# A nanobody against a helix and its neighboring loop

A cysteine sat in a loop of our target, its backbone open to hydrogen bonding, beside a helix bearing both acidic and hydrophobic side chains. The protein was 2-amino-4-hydroxy-6-hydroxymethyldihydropteridine diphosphokinase, a folate-pathway enzyme from Gammaproteobacteria.

Here is the target: MSLIPVYLGLGSNVERERHLHAGLDALAAFLHDLRCSPVFESEPVGIKSGPFFNLVVSARTDLPLAELSLRLKHIEADNGRYAPERKGLPLDIDVLFYGDLVGDFDGLVLPRARGE

And here is the starting nanobody: QVQLQESGGGLVQAGGSLRVSCAASGRTSSDYVMAWFRQAPGKEREFLAAMLRGGITMYGDSVRGRFTISRDYAKNSVDLQLDGLRPEDTAVYYCAATRSTILLTREEVYAYWGQGTQVTVSS

The two are predicted to dock like this:
Amino acid sequence: MSLIPVYLGLGSNVERERHLHAGLDALAAFLHDLRCSPVFESEPVGIKSGPFFNLVVSARTDLPLAELSLRLKHIEADNGRYAPERKGLPLDIDVLFYGDLVGDFDGLVLPRARGE
Amino acid sequence: QVQLQESGGGLVQAGGSLRVSCAASGRTSSDYVMAWFRQAPGKEREFLAAMLRGGITMYGDSVRGRFTISRDYAKNSVDLQLDGLRPEDTAVYYCAATRSTILLTREEVYAYWGQGTQVTVSS
């Protein structure tokens, strides 16, 4: 079983430390060799909320892209991203890079810029 | 309560390597982030690396690729391997601990600090 290098972008603009911490904990449960960047801020685009805390994660995975993407959506949901009462974006996790894949994979265009 | 004790400092020639270790006592869980900082004379403390819960690592930009943080479960320590040492790496190396924060490059978020271990790199 070979492990595939991945890069993920994590962002949050509400309860930012709590949600980024929870995201990292959830990723560590199934990703290998997980490393993260220091936190950096960015301005929100297209939403009326405060600035984002962001970080980039590098890791290795034994999951196919489709299964990885599903796991990431579950982590976002667990952090309230899709709750009707949410304020801002509690946790957003983007796949930035998956091995050497290039192109469109069921609407996911790879590689991609962080935060899109 | 956590008490931190650094060890492994010393004098080394440029290009050499050292391993510094941080032993934690009183710790009963992996909730704490353990980090390494250094402080050269006349400078502010500089973040080097952190070991987060679940084995997640974070590195400062100036030392990425040269220093490696790891956990030694047998010694209950968090170690920093210092490779390719230069005279500019001469500093007191400090271990620190905190919990429940992600803003880990900021020294003010760390609740617990060791006494430091001197690393001196001769040319």

Every structure and binding outcome here was computed, and none was measured. Numbering runs sequentially along each chain, without an antibody scheme.

The nanobody's CDR2 lay across the target's helix, around His21 to Ala28, and the loop containing Cys36. CDR3 reached the target's Glu17, Val39, Phe53 and Leu55. Each mutant was built on the best design so far, the incumbent, and compared with it. Mutated residues always belong to the nanobody, and the partners they touch belong to the target.

## The two binding loops

We began with T57M and I102H. Thr57 paired backbone to backbone with Cys36, while Ile102 hydrogen-bonded to Glu17 through its backbone and rested against Glu17, Val39 and Leu55. The pair was expected to weaken binding greatly, and no reliable pose emerged. Histidine may have been too polar for that patch, though either mutation could have been responsible.

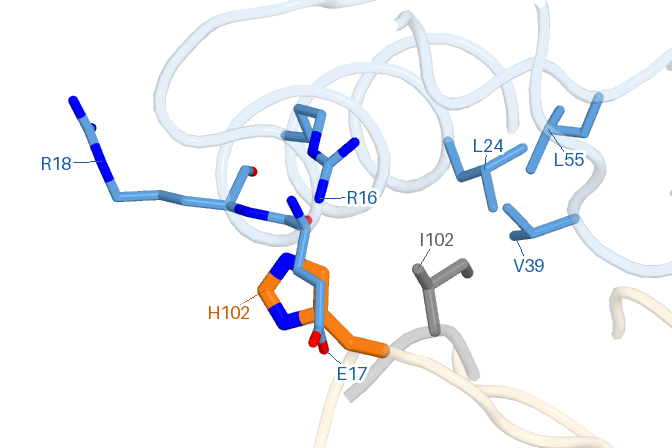
I102H overlaid on the incumbent's pose near Glu17, Val39 and Leu55, with the old side chain gray, the new one orange and target residues blue. The close-ups each come from a single predicted structure, whose polar contacts are dashed; the text goes by what most predictions agree on, which may be fewer bonds.

Next came L52I, R53K, T57W and L103F. Leu52 grazed Leu24 and Cys36, Arg53 lay against His21 and formed a salt bridge with Asp25, Thr57 held Cys36, and Leu103 met Glu17, Val39 and Phe53. Together they yielded a much looser predicted binder, with no dependable placement. Two new aromatic rings may have crowded the interface.

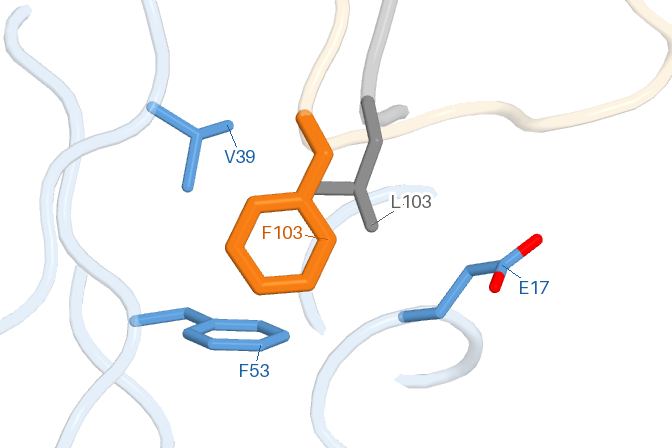
L103F beside the target's Glu17, Val39 and Phe53.

Y59R and I102F replaced a tyrosine that brushed Cys36 and Pro38, and the isoleucine against Val39 and Leu55. In simulations, this mutant was predicted to bind far less favorably than the incumbent. Its pose was uncertain, leaving the added charge and the rigid ring both suspect.

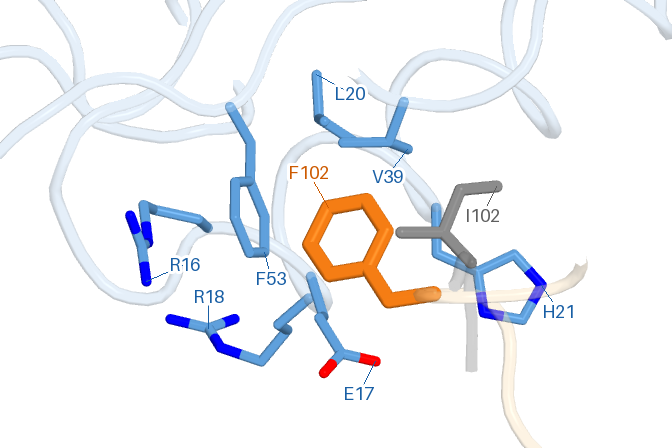
I102F overlaid on the incumbent's pose near Glu17, Leu20, His21 and Val39.

R53K, G55K, I56L and M58L all lay in CDR2. Arg53 supplied the salt bridge, Gly55 skimmed Leu34, Ile56 nestled among Leu24, Ala28, Leu34 and Cys36, and Met58 covered Cys36 through Pro38. The set was expected to weaken binding sharply and gave no trustworthy complex. Even conservative swaps change shape, which may have mattered here.

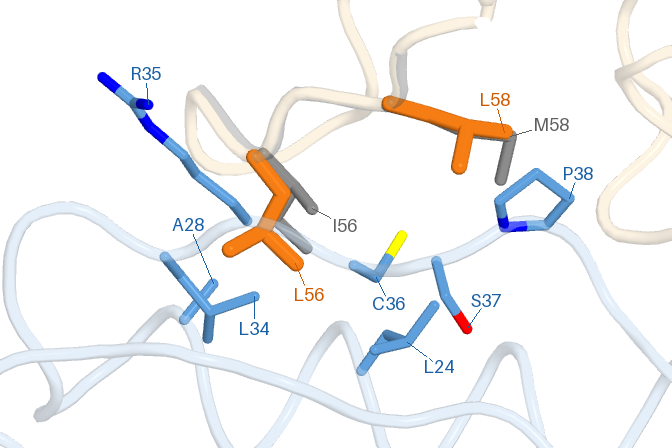
I56L and M58L overlaid on the incumbent's pose near Leu24, Ala28 and Leu34 through Pro38.

G55E, T57Y, S100T and L103V altered the glycine near Leu34, the threonine paired with Cys36, a serine grazing Glu17 and His21, and the leucine against Phe53. They produced a far weaker predicted binder that could not be placed reliably. The shorter valine may have lost reach, but nothing isolated it.

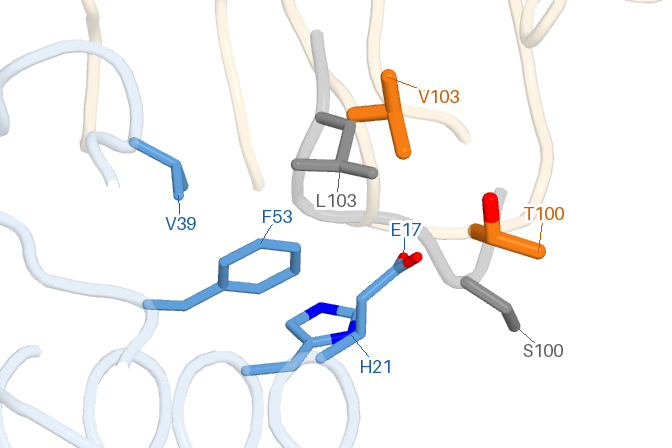
L103V and S100T overlaid on the incumbent's pose near Glu17, His21, Val39 and Phe53.

I102L alone changed the branching of the side chain against Glu17, Val39 and Leu55. In the modelled complex, this mutant was predicted to bind more favorably, and it became the incumbent. Leu102 kept the backbone bond to Glu17 but now lay against Leu20, His21 and Leu24. Moving the branch outward apparently suited the helix face in this design, without adding bulk or polarity.

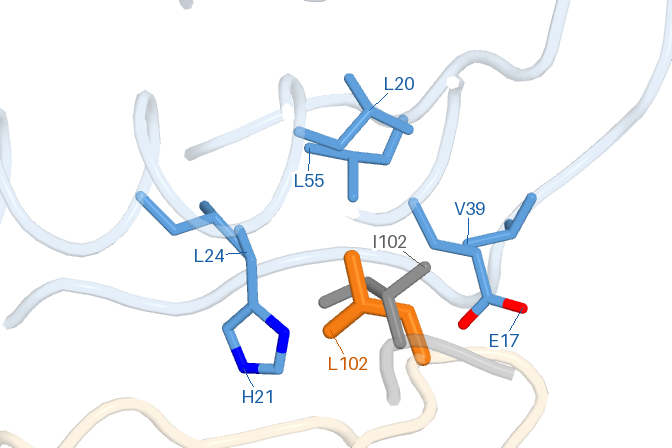
I102L among the target's Glu17, Leu20, His21, Leu24, Val39 and Leu55.

## Along the target's loop

M58F replaced the methionine covering Cys36, Ser37 and Pro38. It was expected to weaken binding severely, and no credible pose remained. A flexible methionine could probably follow this stretch of loop where a rigid ring could not.

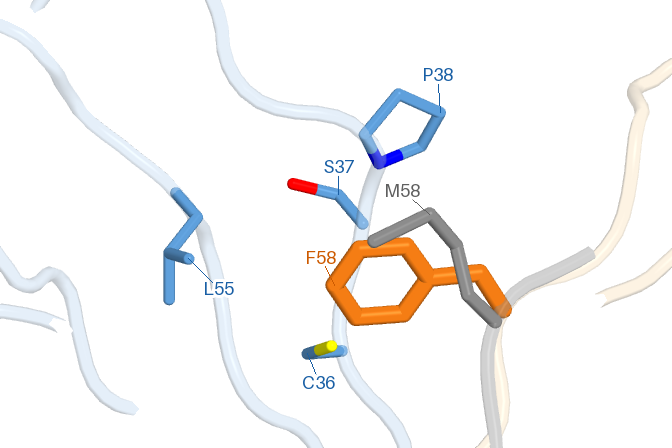
M58F overlaid on the incumbent's pose near Cys36, Ser37 and Pro38.

I56L, T57E, Y59L and L102D followed. Ile56 sat between helix and loop, Thr57 now paired with both Leu34 and Cys36, Tyr59 leaned on Arg35, and Leu102 covered the helix. The result was a much looser predicted binder with an unresolved pose. Aspartate among leucines, close to the acidic Glu17, was one plausible cause.

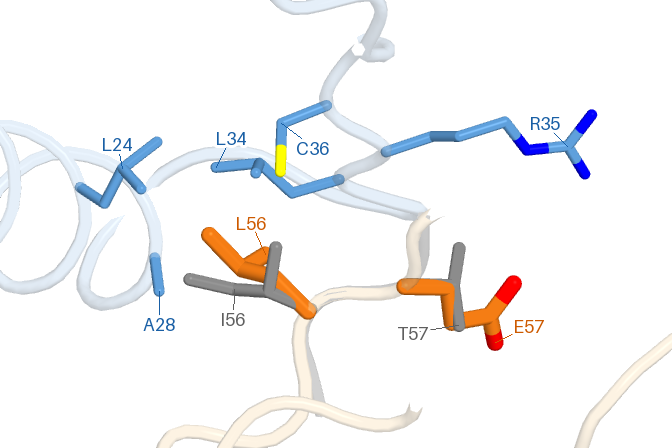
I56L and T57E overlaid on the incumbent's pose near Leu24, Ala28 and Leu34 through Cys36.

## The acidic side of the helix

R53K and T101R changed the arginine bridging to Asp25 and the threonine hydrogen-bonded to Glu17. Simulations predicted far less favorable binding and found no convincing position for the mutant. Positive charge alone was apparently insufficient for these acids, perhaps because length and hydrogen-bond geometry also counted.

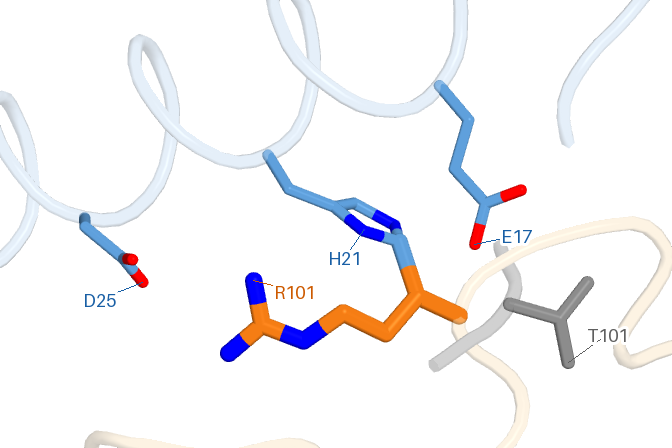
T101R near the target's Glu17, His21 and Asp25.

G54H and G55N added side chains where two glycines had only brushed Ala28 and Leu34, respectively. The pair was expected to improve binding and was carried forward. His54 lay against Asp25 and Ala28 and hydrogen-bonded to Asp25, while Asn55 still only grazed Leu34. Histidine probably covered unused helix surface, although the two mutations were never separated.

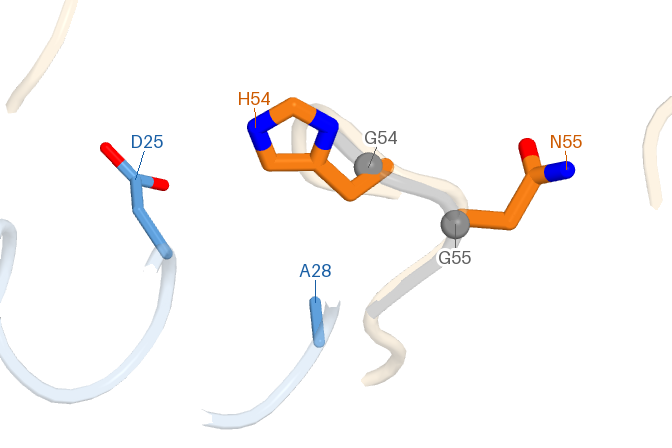
G54H and G55N near the target's Asp25 and Ala28.

## The center and edges of the site

I56H, T57N, S100G and T105L changed the isoleucine against Leu24, Leu34 and Cys36, the backbone-paired threonine, the serine near His21 and a threonine resting on Pro38. They yielded a much weaker predicted binder without a reliable pose. A polar ring in Ile56's hydrophobic niche may have contributed.

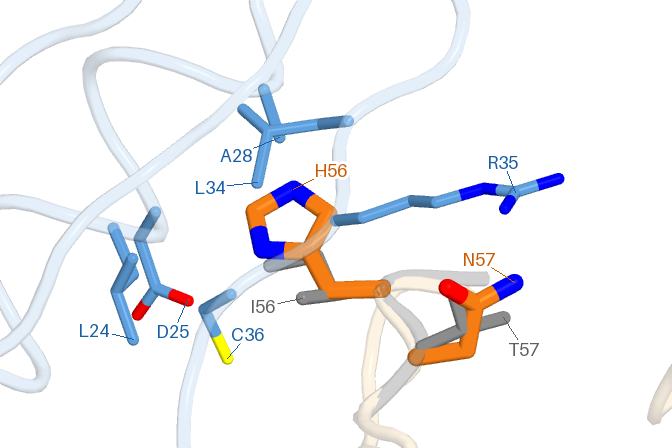
I56H and T57N overlaid on the incumbent's pose near Leu24, Ala28, Leu34 and Cys36.

S100P put proline where serine had lightly touched His21. In simulations, its computed binding was about as favorable as that of the incumbent, which stayed. Pro100 remained peripheral. The nanobody's Leu102 exchanged its Leu24 contact for Val39, and its His54 lost the bond to Asp25, a rearrangement with no evident net benefit.

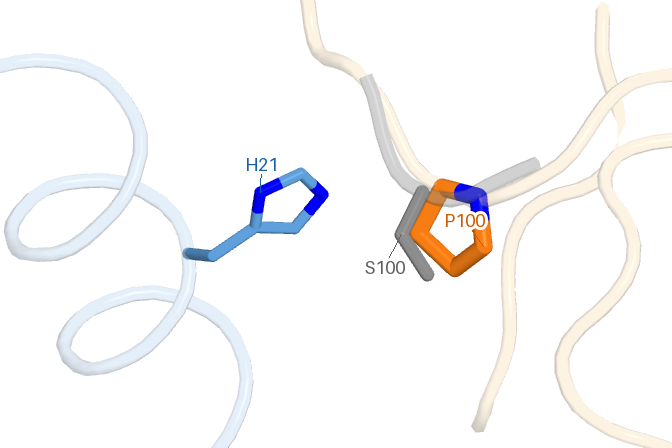
S100P beside the target's His21.

T28I, Y32D and V33A, at CDR1 positions with no steady target contact, were then combined with S100P, at the serine skimming His21. The four were expected to improve binding, and this mutant became the incumbent. CDR1 still made no steady contact, Pro100 grazed Glu17 and His21, and the His54 bond to Asp25 disappeared. The contacts did not explain the gain. Since proline alone had been neutral, CDR1 may have helped indirectly by shaping the loops.

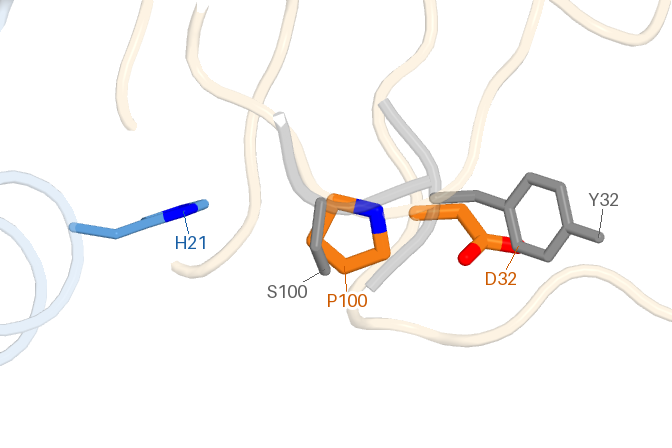
S100P and Y32D, with the target's His21.

## Where CDR3 meets the helix

H54R, T57V, M58I and L102Y replaced the histidine on Asp25 and Ala28, the threonine and methionine along the target's loop, and the leucine on the helix. They gave a far looser predicted binder with no dependable pose. Tyrosine's bulk or isoleucine's branching may have interfered, but the causes could not be separated.

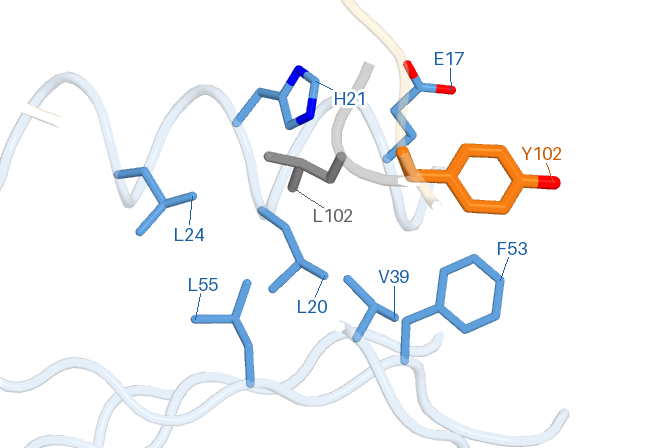
L102Y among the target's Glu17, Leu20, His21, Leu24 and Val39.

L102F alone enlarged the side chain against Glu17, Leu20, His21 and Leu24. In the modelled complex, it was predicted to bind far less favorably. Phe102 kept those partners and added Val39 and Leu55, and the nanobody's His54 regained its bond to Asp25, but its Leu103 lost Val39. The ring may have crowded its neighbor, so broader contact did not mean a better fit.

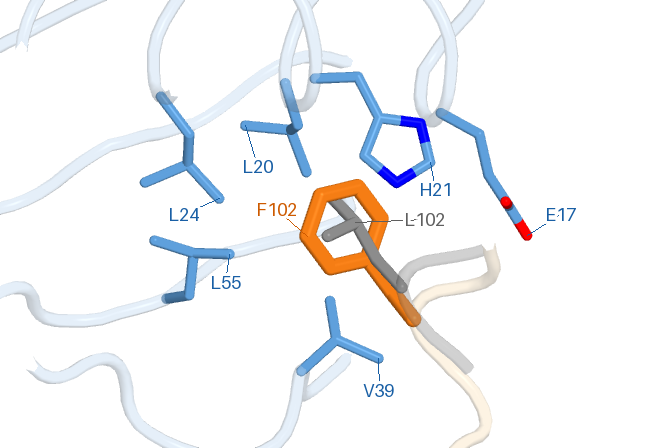
L102F among the target's Glu17, Leu20, His21, Leu24, Val39 and Leu55.

P100L replaced the proline grazing Glu17 and His21. It was expected to weaken binding, and proline stayed. Leu100 made the same light contacts, and the His54 bond to Asp25 returned. Proline's backbone restraint may have been useful alongside the altered CDR1.

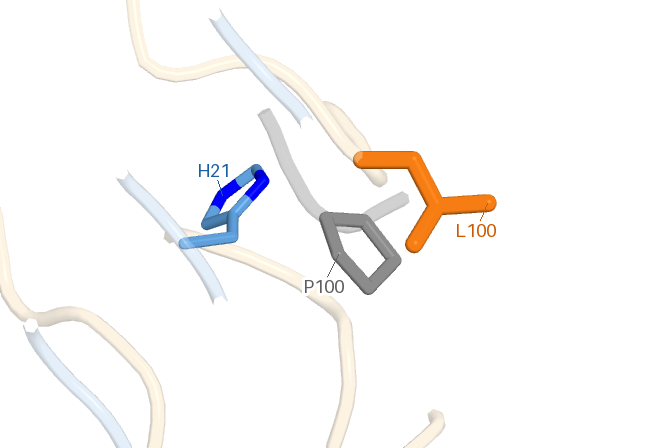
P100L beside the target's His21.

L102I restored isoleucine where leucine met Glu17, Leu20, His21 and Leu24. It yielded a binder predicted to be about equivalent, so leucine remained. Ile102 traded Leu24 for Val39 and lost the backbone bond to Glu17, while the nanobody's Ile56 lost Cys36. Leucine's earlier advantage apparently depended on the surrounding sequence.

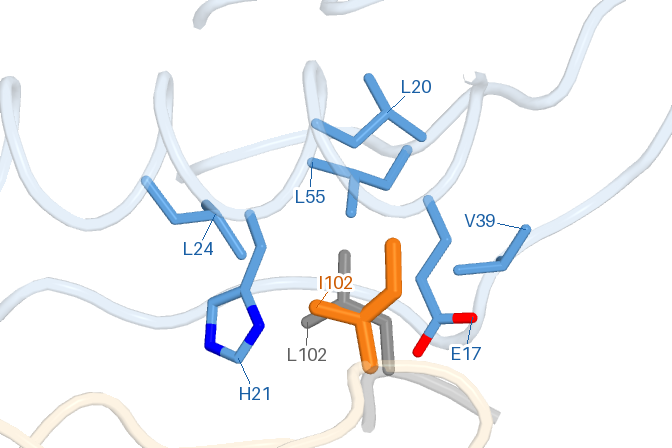
L102I among the target's Glu17, Leu20, His21, Leu24 and Val39.

## What this surface asks of a binder

The best design carried T28I, Y32D, V33A, G54H, G55N, S100P and I102L. It was predicted to bind far better than the start, with a confidently modelled interface.

Here is its sequence: QVQLQESGGGLVQAGGSLRVSCAASGRISSDDAMAWFRQAPGKEREFLAAMLRHNITMYGDSVRGRFTISRDYAKNSVDLQLDGLRPEDTAVYYCAATRPTLLLTREEVYAYWGQGTQVTVSS

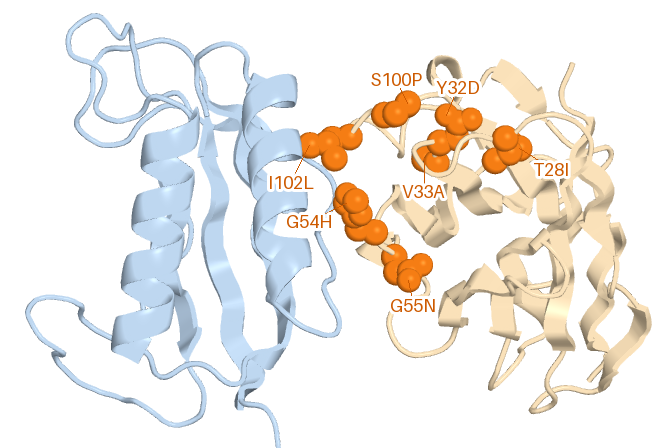
The final complex, with the target pale blue, the nanobody pale orange and side chains that differ from the start as orange spheres.

The predictions favored a medium aliphatic side chain, leucine or isoleucine, at nanobody position 102 against the target's helix. They also favored flexible Met58 over the target's Cys36 to Pro38, proline at 100 once CDR1 had changed, and His54 with Asn55. The His54 hydrogen bond to Asp25 did not track with predicted improvement.

The rest of the interface persisted from the start, though its residues were only mutated in groups. The nanobody's Arg53 and Thr101 met the target's acids, Asp25 and Glu17. Its Ile56 filled the hydrophobic niche by Leu24 and Leu34, and its Thr57 paired backbones with Leu34 and Cys36. Its Leu103 covered Val39 and Phe53, with Tyr59 on Arg35 and Thr105 on Pro38.

The predictions argued most clearly against phenylalanine at 58 or 102 and, less conclusively, against polar or charged side chains at 56 or 102. Every mutant that changed several established contacts at once was predicted to bind far worse.